# A minibinder against Halogranum amylolyticum alpha-amylase

The starting design is an 82-residue minibinder that lays its first strand along a sheet edge of alpha-amylase from Halogranum amylolyticum.

Target sequence, possibly a single domain: MSVMDYPLYFTMREKAFDSDGDPSTLDDAGLVALHPRRTVTFVSNHDSPPPENEMLAYAYILTYEGYPRVYSGRIDIDDEAISNLLSIRRTYAAGPALIRHAGSDLYVFERQGNLLVGLNRTQD

Starting binder: MDKVEKAIKALKEIKKFGKKSPDYIAIASLEDPDFFFGLKKNKDGTYSAELLSAYKNGKKIDFPKKVKEEIKEKIKKLLEED

Binder residues 23 to 30 pair with target residues 114 to 120 through backbone hydrogen bonds. The binder's first helix covers target Leu106 and Val108, while its other strands meet target helices around Met55 and Ala81.

All structures and effects here come from computation, with no experimental measurement. Each candidate makes replacements in the best binder so far, called the parent sequence.

## The binder's first strand

What happens with leucine in place of Ile14, glycine in place of Pro22, tyrosine in place of Ala28 and asparagine in place of Ser29?

Computed binding falls sharply, and no reliable complex emerges. Ile14 and Pro22 both touch target Leu116 in the parent sequence. Disturbing them or crowding position 28 could be responsible, but the effects cannot be separated.

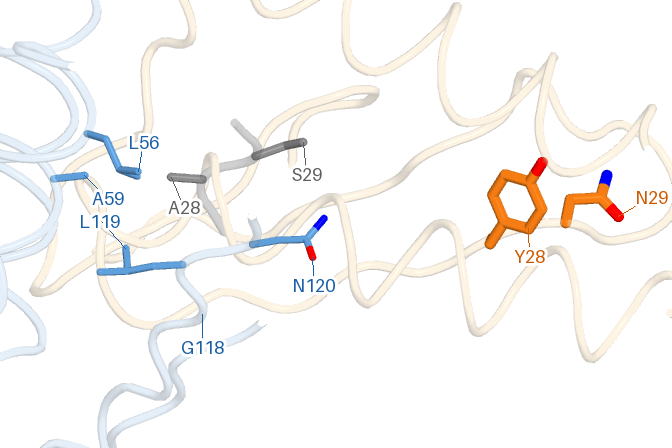
Tyrosine in place of Ala28 and asparagine in place of Ser29, overlaid on the earlier pose, with old side chains gray, new ones orange and target Leu56, Ala59 and Asn120 blue. Each close-up shows one of several predicted models, with close polar atoms joined by dashes; the description keeps to bonds found in a majority of the models.

What does proline in place of Ala28 do alone?

It is predicted to impair binding. Proline reaches target Leu56, Ala59 and Leu119, but alanine's backbone hydrogen bonds to target Gly118 and Asn120 disappear. Proline has no amide hydrogen to donate, and here its packing apparently fails to compensate.

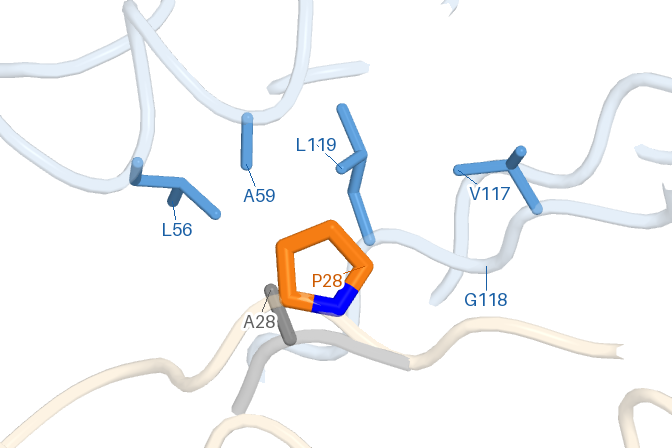
Proline in place of Ala28, near target Leu56, Ala59 and Leu119.

How about phenylalanine in place of Leu30?

The prediction is essentially unchanged, so the parent sequence stays. The ring keeps leucine's contacts with target Leu56, Asn120 and Arg121 and exchanges target Asn53 for the target's Phe17, seemingly an even trade.

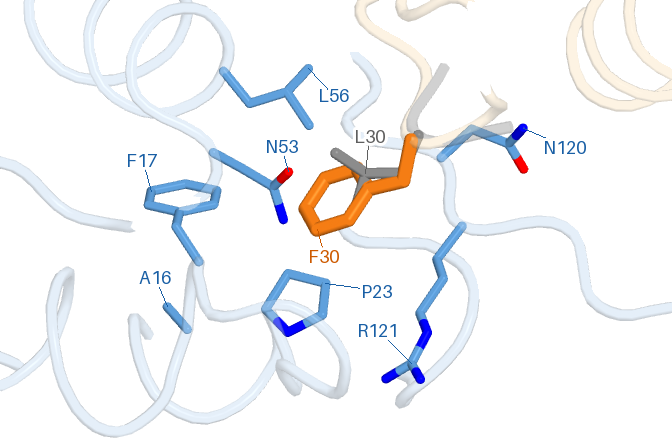
Phenylalanine in place of Leu30, near target Phe17, Leu56 and Arg121.

What follows from lysine in place of Asp23, isoleucine in place of both Tyr24 and Ala28, and serine in place of Leu30?

The modelled interaction gets much weaker, with no dependable placement. Tyr24 had rested against target Ile88, Tyr92 and Leu115, and Leu30 against target Leu56, so shrinking both may loosen the strand at each end.

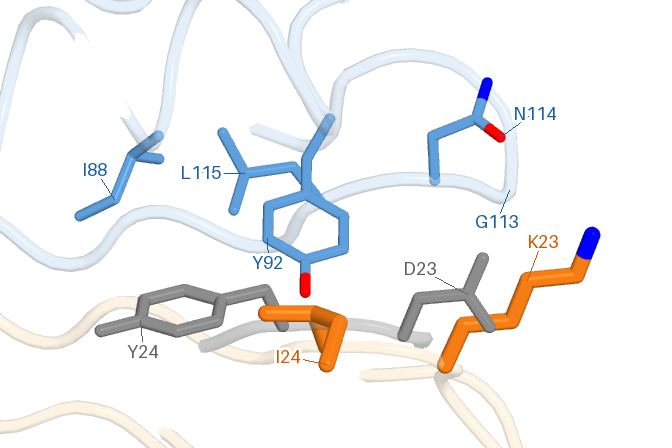
Isoleucine in place of Tyr24 and lysine in place of Asp23, near target Ile88 and Tyr92.

## The first strand and its neighbours

How does a candidate fare with tyrosine in place of Phe17, methionine in place of Lys20, alanine in place of Ser21 and leucine in place of Ala28?

It comes out behind in the prediction. Tyr17 gains a hydrogen bond to target His101 but leaves target Leu106. Leu28 preserves the backbone pairing and reaches target Leu56 and Ala59, while positions 20 and 21 stay peripheral. These contacts do not clearly explain the decline.

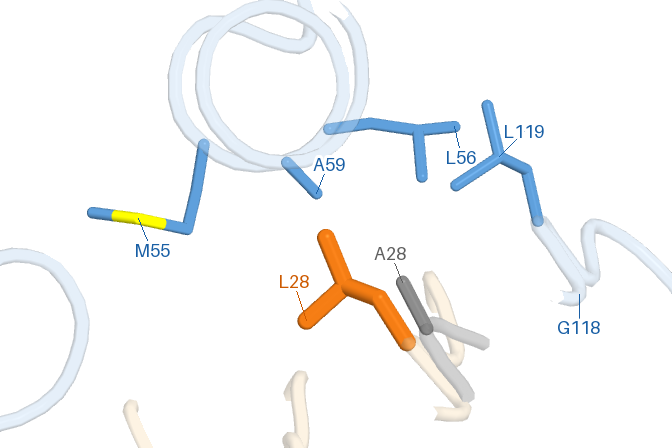
Leucine in place of Ala28, near target Leu56 and Ala59.

What about proline in place of Ala28, phenylalanine in place of Leu30, serine in place of Glu31 and arginine in place of Tyr55?

Computed binding goes up, and this becomes the parent sequence. Pro28 nestles among target Leu56, Ala59, Val117 and Leu119, keeping a backbone bond to target Asn120. Phe30 lies against target Met55, Leu56 and Ala81. Arg55 turns a hydrogen bond with target Asp79 into a salt bridge, while Ser31 gives up glutamate's contacts with target Thr122 and Gln123. Neither proline nor phenylalanine helps alone, so the gain presumably involves the other replacements or the combination.

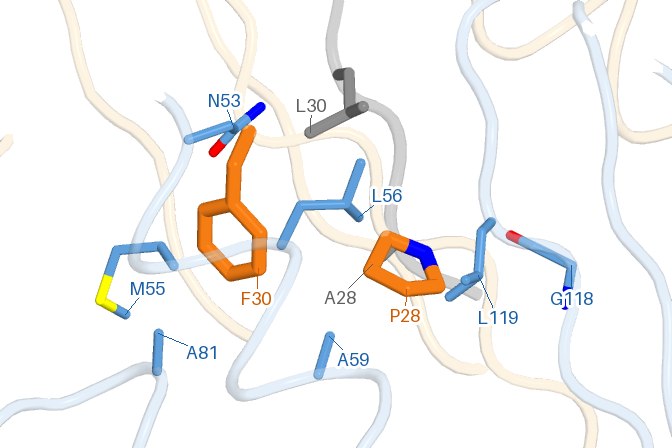
Phenylalanine in place of Leu30 and proline in place of Ala28, near target Met55, Leu56 and Ala59, with the old binder overlaid on the new pose.

What comes of arginine in place of Leu11, glycine in place of Ala26, valine in place of Pro28 and methionine in place of Ser29?

Predicted binding drops steeply, leaving the binder's position uncertain. Ala26 had paired with target Leu116 and Gly118. Flexible glycine may destabilize that pairing, and arginine brings charge near hydrophobic target Leu116.

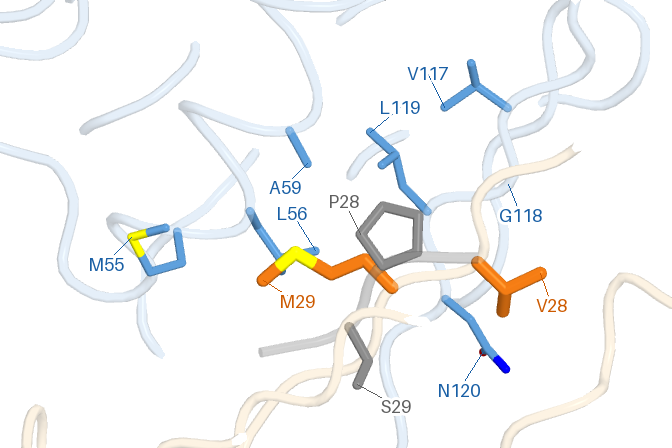
Valine in place of Pro28 and methionine in place of Ser29, near target Leu56 and Asn120.

And histidine in place of Ile14, alanine in place of Pro22, phenylalanine in place of Tyr24 and arginine in place of Ser29?

This candidate falls far behind in the prediction and cannot be placed reliably. Ile14 had touched target Val108, and Pro22 target Leu115 and Leu116. Polar histidine and small alanine may suit these nonpolar surfaces poorly, though neither is tested alone.

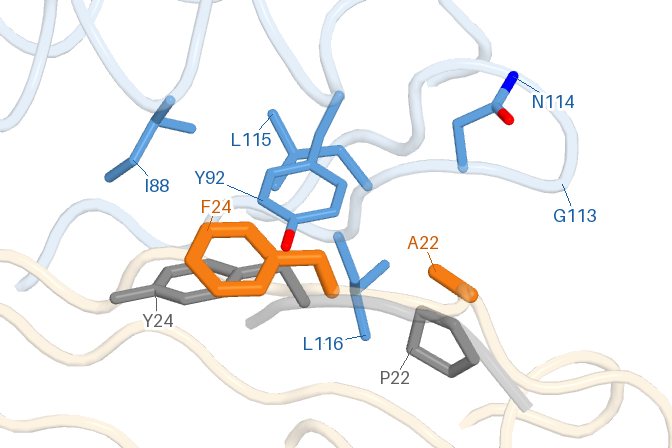
Phenylalanine in place of Tyr24 and alanine in place of Pro22, near target Tyr92, Leu115 and Leu116.

What results from alanine in place of Pro28, glycine in place of Ser29, leucine in place of Phe30 and tyrosine in place of Arg55?

The modelled interaction gets weaker. Ala28 regains its backbone bond to target Gly118, but positions 28 and 30 withdraw from target Leu56, and the salt bridge to target Asp79 reverts to a hydrogen bond. Those losses, perhaps with glycine's flexibility, seem to outweigh the restored pairing.

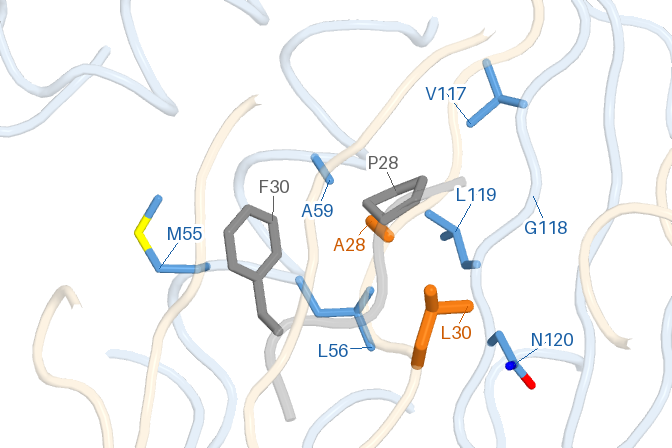
Alanine in place of Pro28 and leucine in place of Phe30, near target Leu56, Gly118 and Asn120.

What happens with isoleucine in place of both Tyr24 and Pro28, glutamate in place of Ala26 and asparagine in place of Ser29?

They are predicted to impair binding severely. Ile24 loses tyrosine's backbone pairing and its contact with target Ile88 and Tyr92. Glu26 pairs only with target Leu116, and positions 28 and 30 leave target Leu56, suggesting a poorly seated strand.

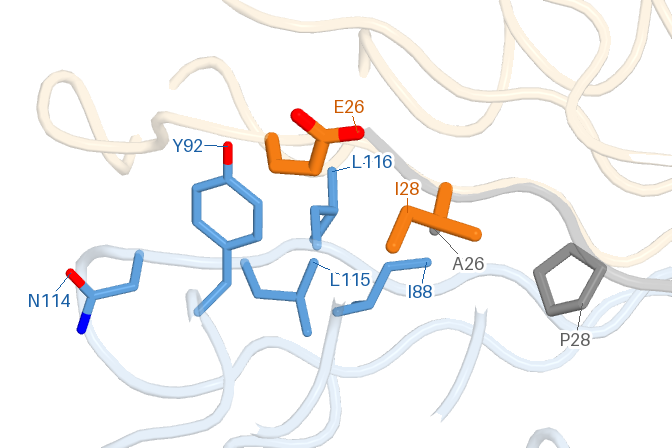
Isoleucine in place of Pro28 and glutamate in place of Ala26, with target Ile88, Tyr92 and Leu116 and the old binder overlaid on the new pose.

## The first helix and the outer strands

What is the effect of glutamate in place of Asp2, arginine in place of both Lys3 and Lys6, and serine in place of Leu52?

Computed binding goes down. Position 3 loses a backbone hydrogen bond to target Asn120, and Pro28 parts from target Leu56. Ser52 touches target Glu80 and hydrogen bonds to target Asn84, but may not make up for leucine's packing there.

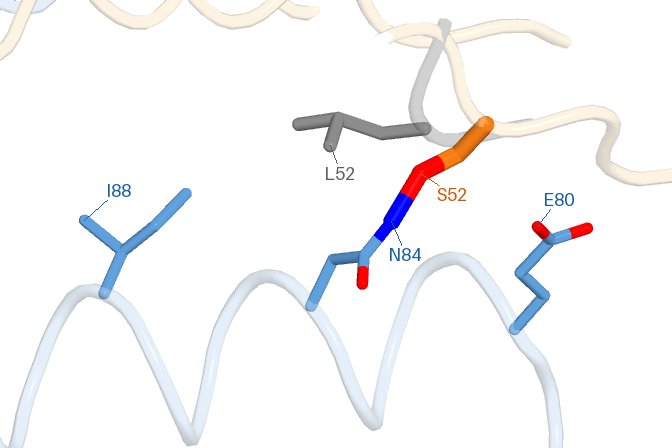
Serine in place of Leu52, near target Glu80 and Asn84.

How about valine in place of Ala7, serine in place of both Tyr24 and Lys40, and tyrosine in place of Leu52?

The modelled interaction becomes far weaker, without a trustworthy arrangement. Serine is too small to cover target Ile88, Tyr92 and Leu115 as Tyr24 does, which is one plausible cause among several.

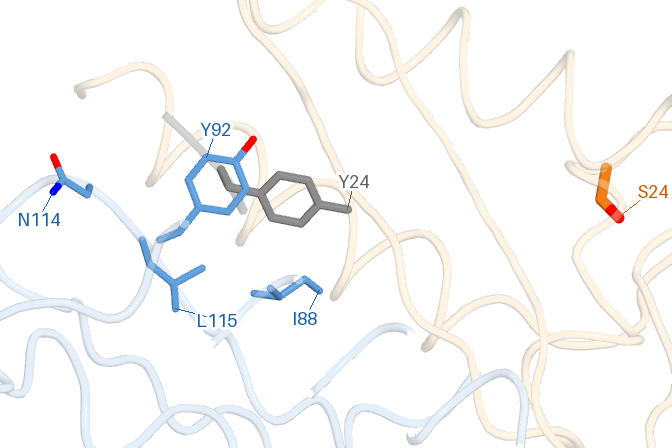
Serine in place of Tyr24, overlaid on the earlier pose near target Ile88, Tyr92 and Leu115.

What does histidine in place of Leu11 do?

Alone, it greatly lowers predicted binding. Leu11 only grazes target Leu116, histidine makes no lasting contact, and binder Pro22 slips off target Leu115. Such small changes hardly explain the drop. Leucine may instead support the binder's own hydrophobic core.

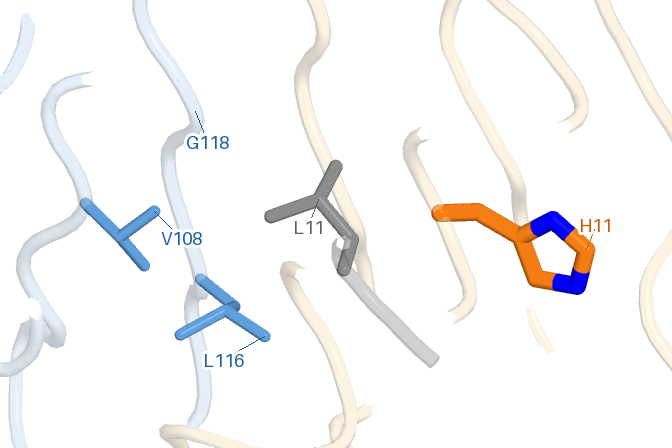
Histidine in place of Leu11, near target Val108 and Leu116.

What about arginine in place of Lys3, tyrosine in place of Lys20, tryptophan in place of Lys40 and lysine in place of Ser53?

The candidate comes out behind in the prediction. The binder sits differently, and none of the new residues holds onto the target. Ser53 had fitted against target Glu80 and Ala81, where lysine may be too long.

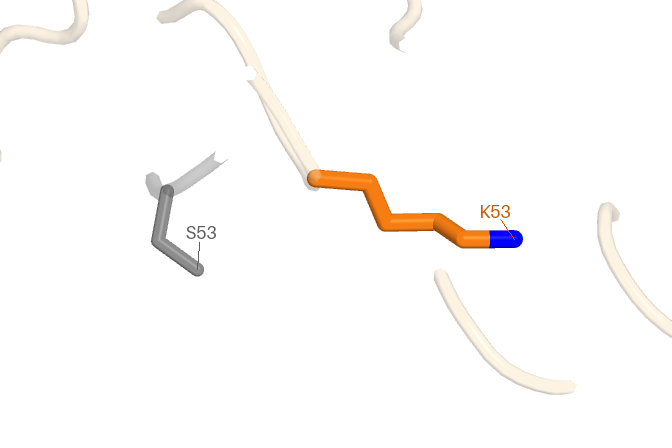
Lysine in place of Ser53, with the old binder overlaid on the new pose and no target residue near enough to draw.

## The binder's sheet and helices

What follows from glutamine in place of Lys6, aspartate in place of Ile27, methionine in place of Phe30 and valine in place of Lys40?

Computed binding plunges, and no convincing complex remains. The ring against target Met55 and Leu56 is gone, and aspartate, charged and a poor strand former, may disrupt the pairing strand.

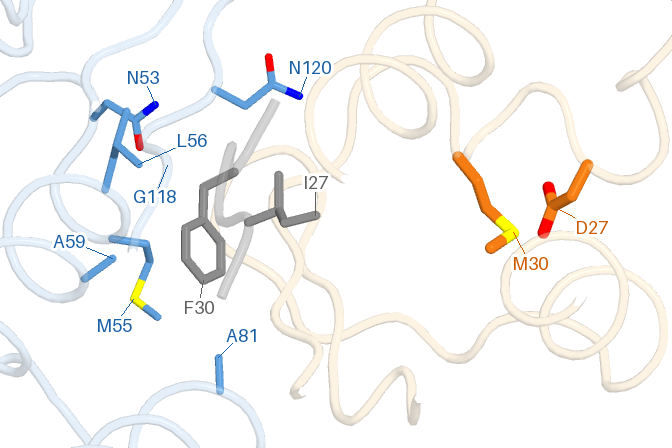
Methionine in place of Phe30 and aspartate in place of Ile27, overlaid on the earlier pose near target Met55, Leu56 and Gly118.

What comes of lysine in place of Ala10, isoleucine in place of Gly18, leucine in place of Phe37 and valine in place of Ala49?

The modelled interaction gets stronger, and all four enter the parent sequence. Lys10 reaches target Asn120, and Ile18 adds hydrophobic contact with target Leu116, although binder Ile14 leaves target Val108. Leu37 and Val49 stay off the interface and could act through the fold. No single replacement can be credited.

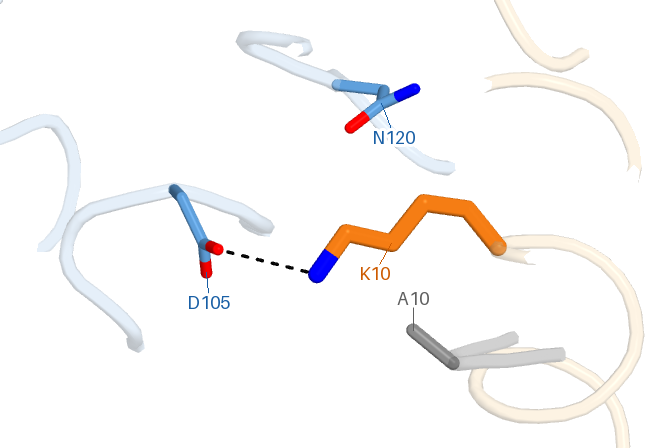
Lysine in place of Ala10, near target Asp105 and Asn120, with the old binder overlaid on the new pose.

And isoleucine in place of Leu78?

It is predicted to improve binding and is carried forward. Neither side chain engages the target from this site in the second helix. Binder Pro22 regains target Leu115, perhaps through altered internal packing, but direct contacts offer no explanation.

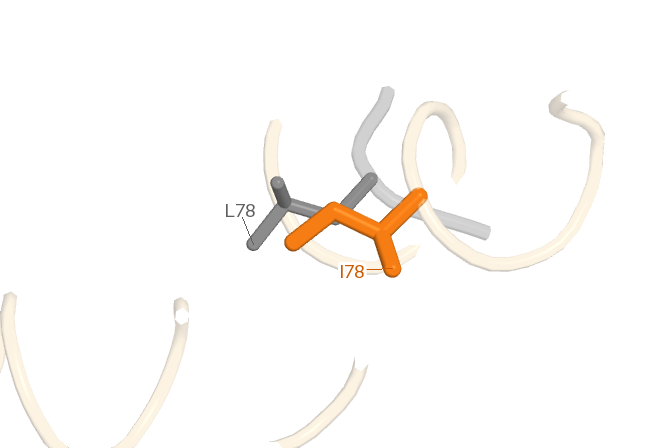
Isoleucine in place of Leu78, with no target residue near enough to draw.

What does aspartate in place of Phe17 do?

Computed binding stays about level, and the parent sequence is kept. The ring had covered target Arg100, His101 and Val108, whereas aspartate merely brushes that arginine. New contacts from binder Lys3 and Ala7 to target Asn120 may offset the loss.

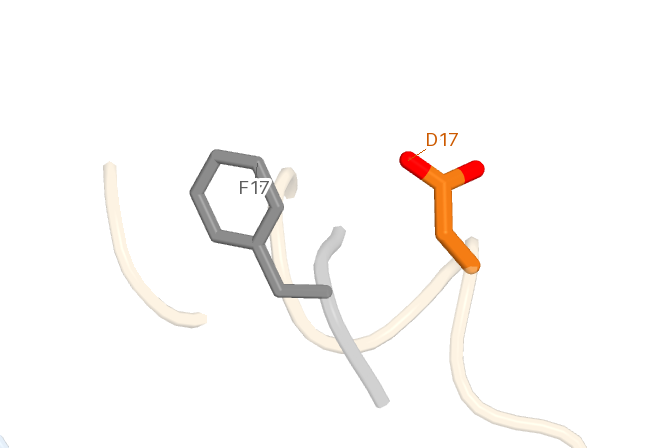
Aspartate in place of Phe17, with the old binder overlaid on the new pose and no target residue near enough to draw.

What happens with isoleucine in place of Lys10, tryptophan in place of Lys19, histidine in place of Phe30 and methionine in place of Phe36?

This candidate lands far behind in the prediction. Ile10 cannot form the salt bridge that Lys10 now makes with target Asp105. His30 abandons target Met55, Leu56 and Ala59 for polar target Asn53 and Arg121, and Met36 loses target Asn84 and Ile88. Trp19 still touches target Arg100. Lost charge pairing and hydrophobic cover may both contribute.

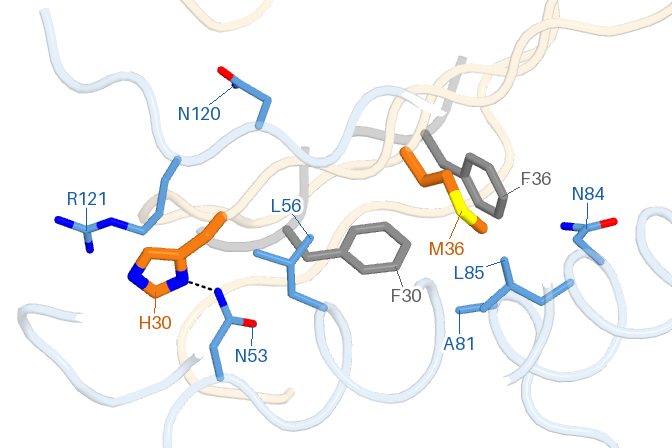
Histidine in place of Phe30 and methionine in place of Phe36, near target Asn53, Leu56 and Leu85.

## The whole interface

The best design carries Lys10, Ile18, Pro28, Phe30, Ser31, Leu37, Val49, Arg55 and Ile78, and its predicted binding is far stronger than the starting design's.

Final binder: MDKVEKAIKKLKEIKKFIKKSPDYIAIPSFSDPDFFLGLKKNKDGTYSVELLSARKNGKKIDFPKKVKEEIKEKIKKILEED

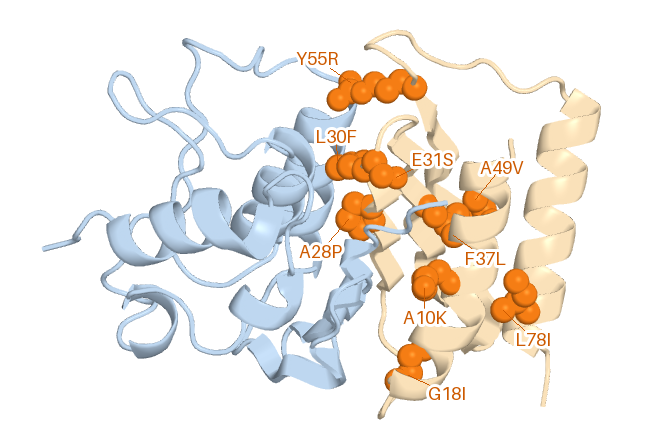
The final complex, with the target pale blue, the binder pale orange and side chains that differ from the start as orange spheres.

The predictions favor a binder strand paired with target residues 114 to 120 and anchored by rings: Tyr24 against target Ile88 and Tyr92, and Pro28 with Phe30 on the hydrophobic patch around target Leu56 and Ala59. The latter pair is favored in combination with Ser31 and Arg55, though neither ring helps alone.

Around that strand, the favored design sets nonpolar Ile18 and Pro22 against target Leu116, and Phe36 against target Leu85 and Ile88. Positive side chains at binder positions 10, 55 and 60 meet target Asp105, Asp79 and Glu80, respectively. The binder's Phe17 appears dispensable, whereas positions 11 and 78 matter despite little or no target contact.

The predictions argue against polar residues at binder position 11. On the less certain evidence of combined replacements, they also disfavor giving up Tyr24 or Phe30, or putting glycine or acidic residues into the pairing strand.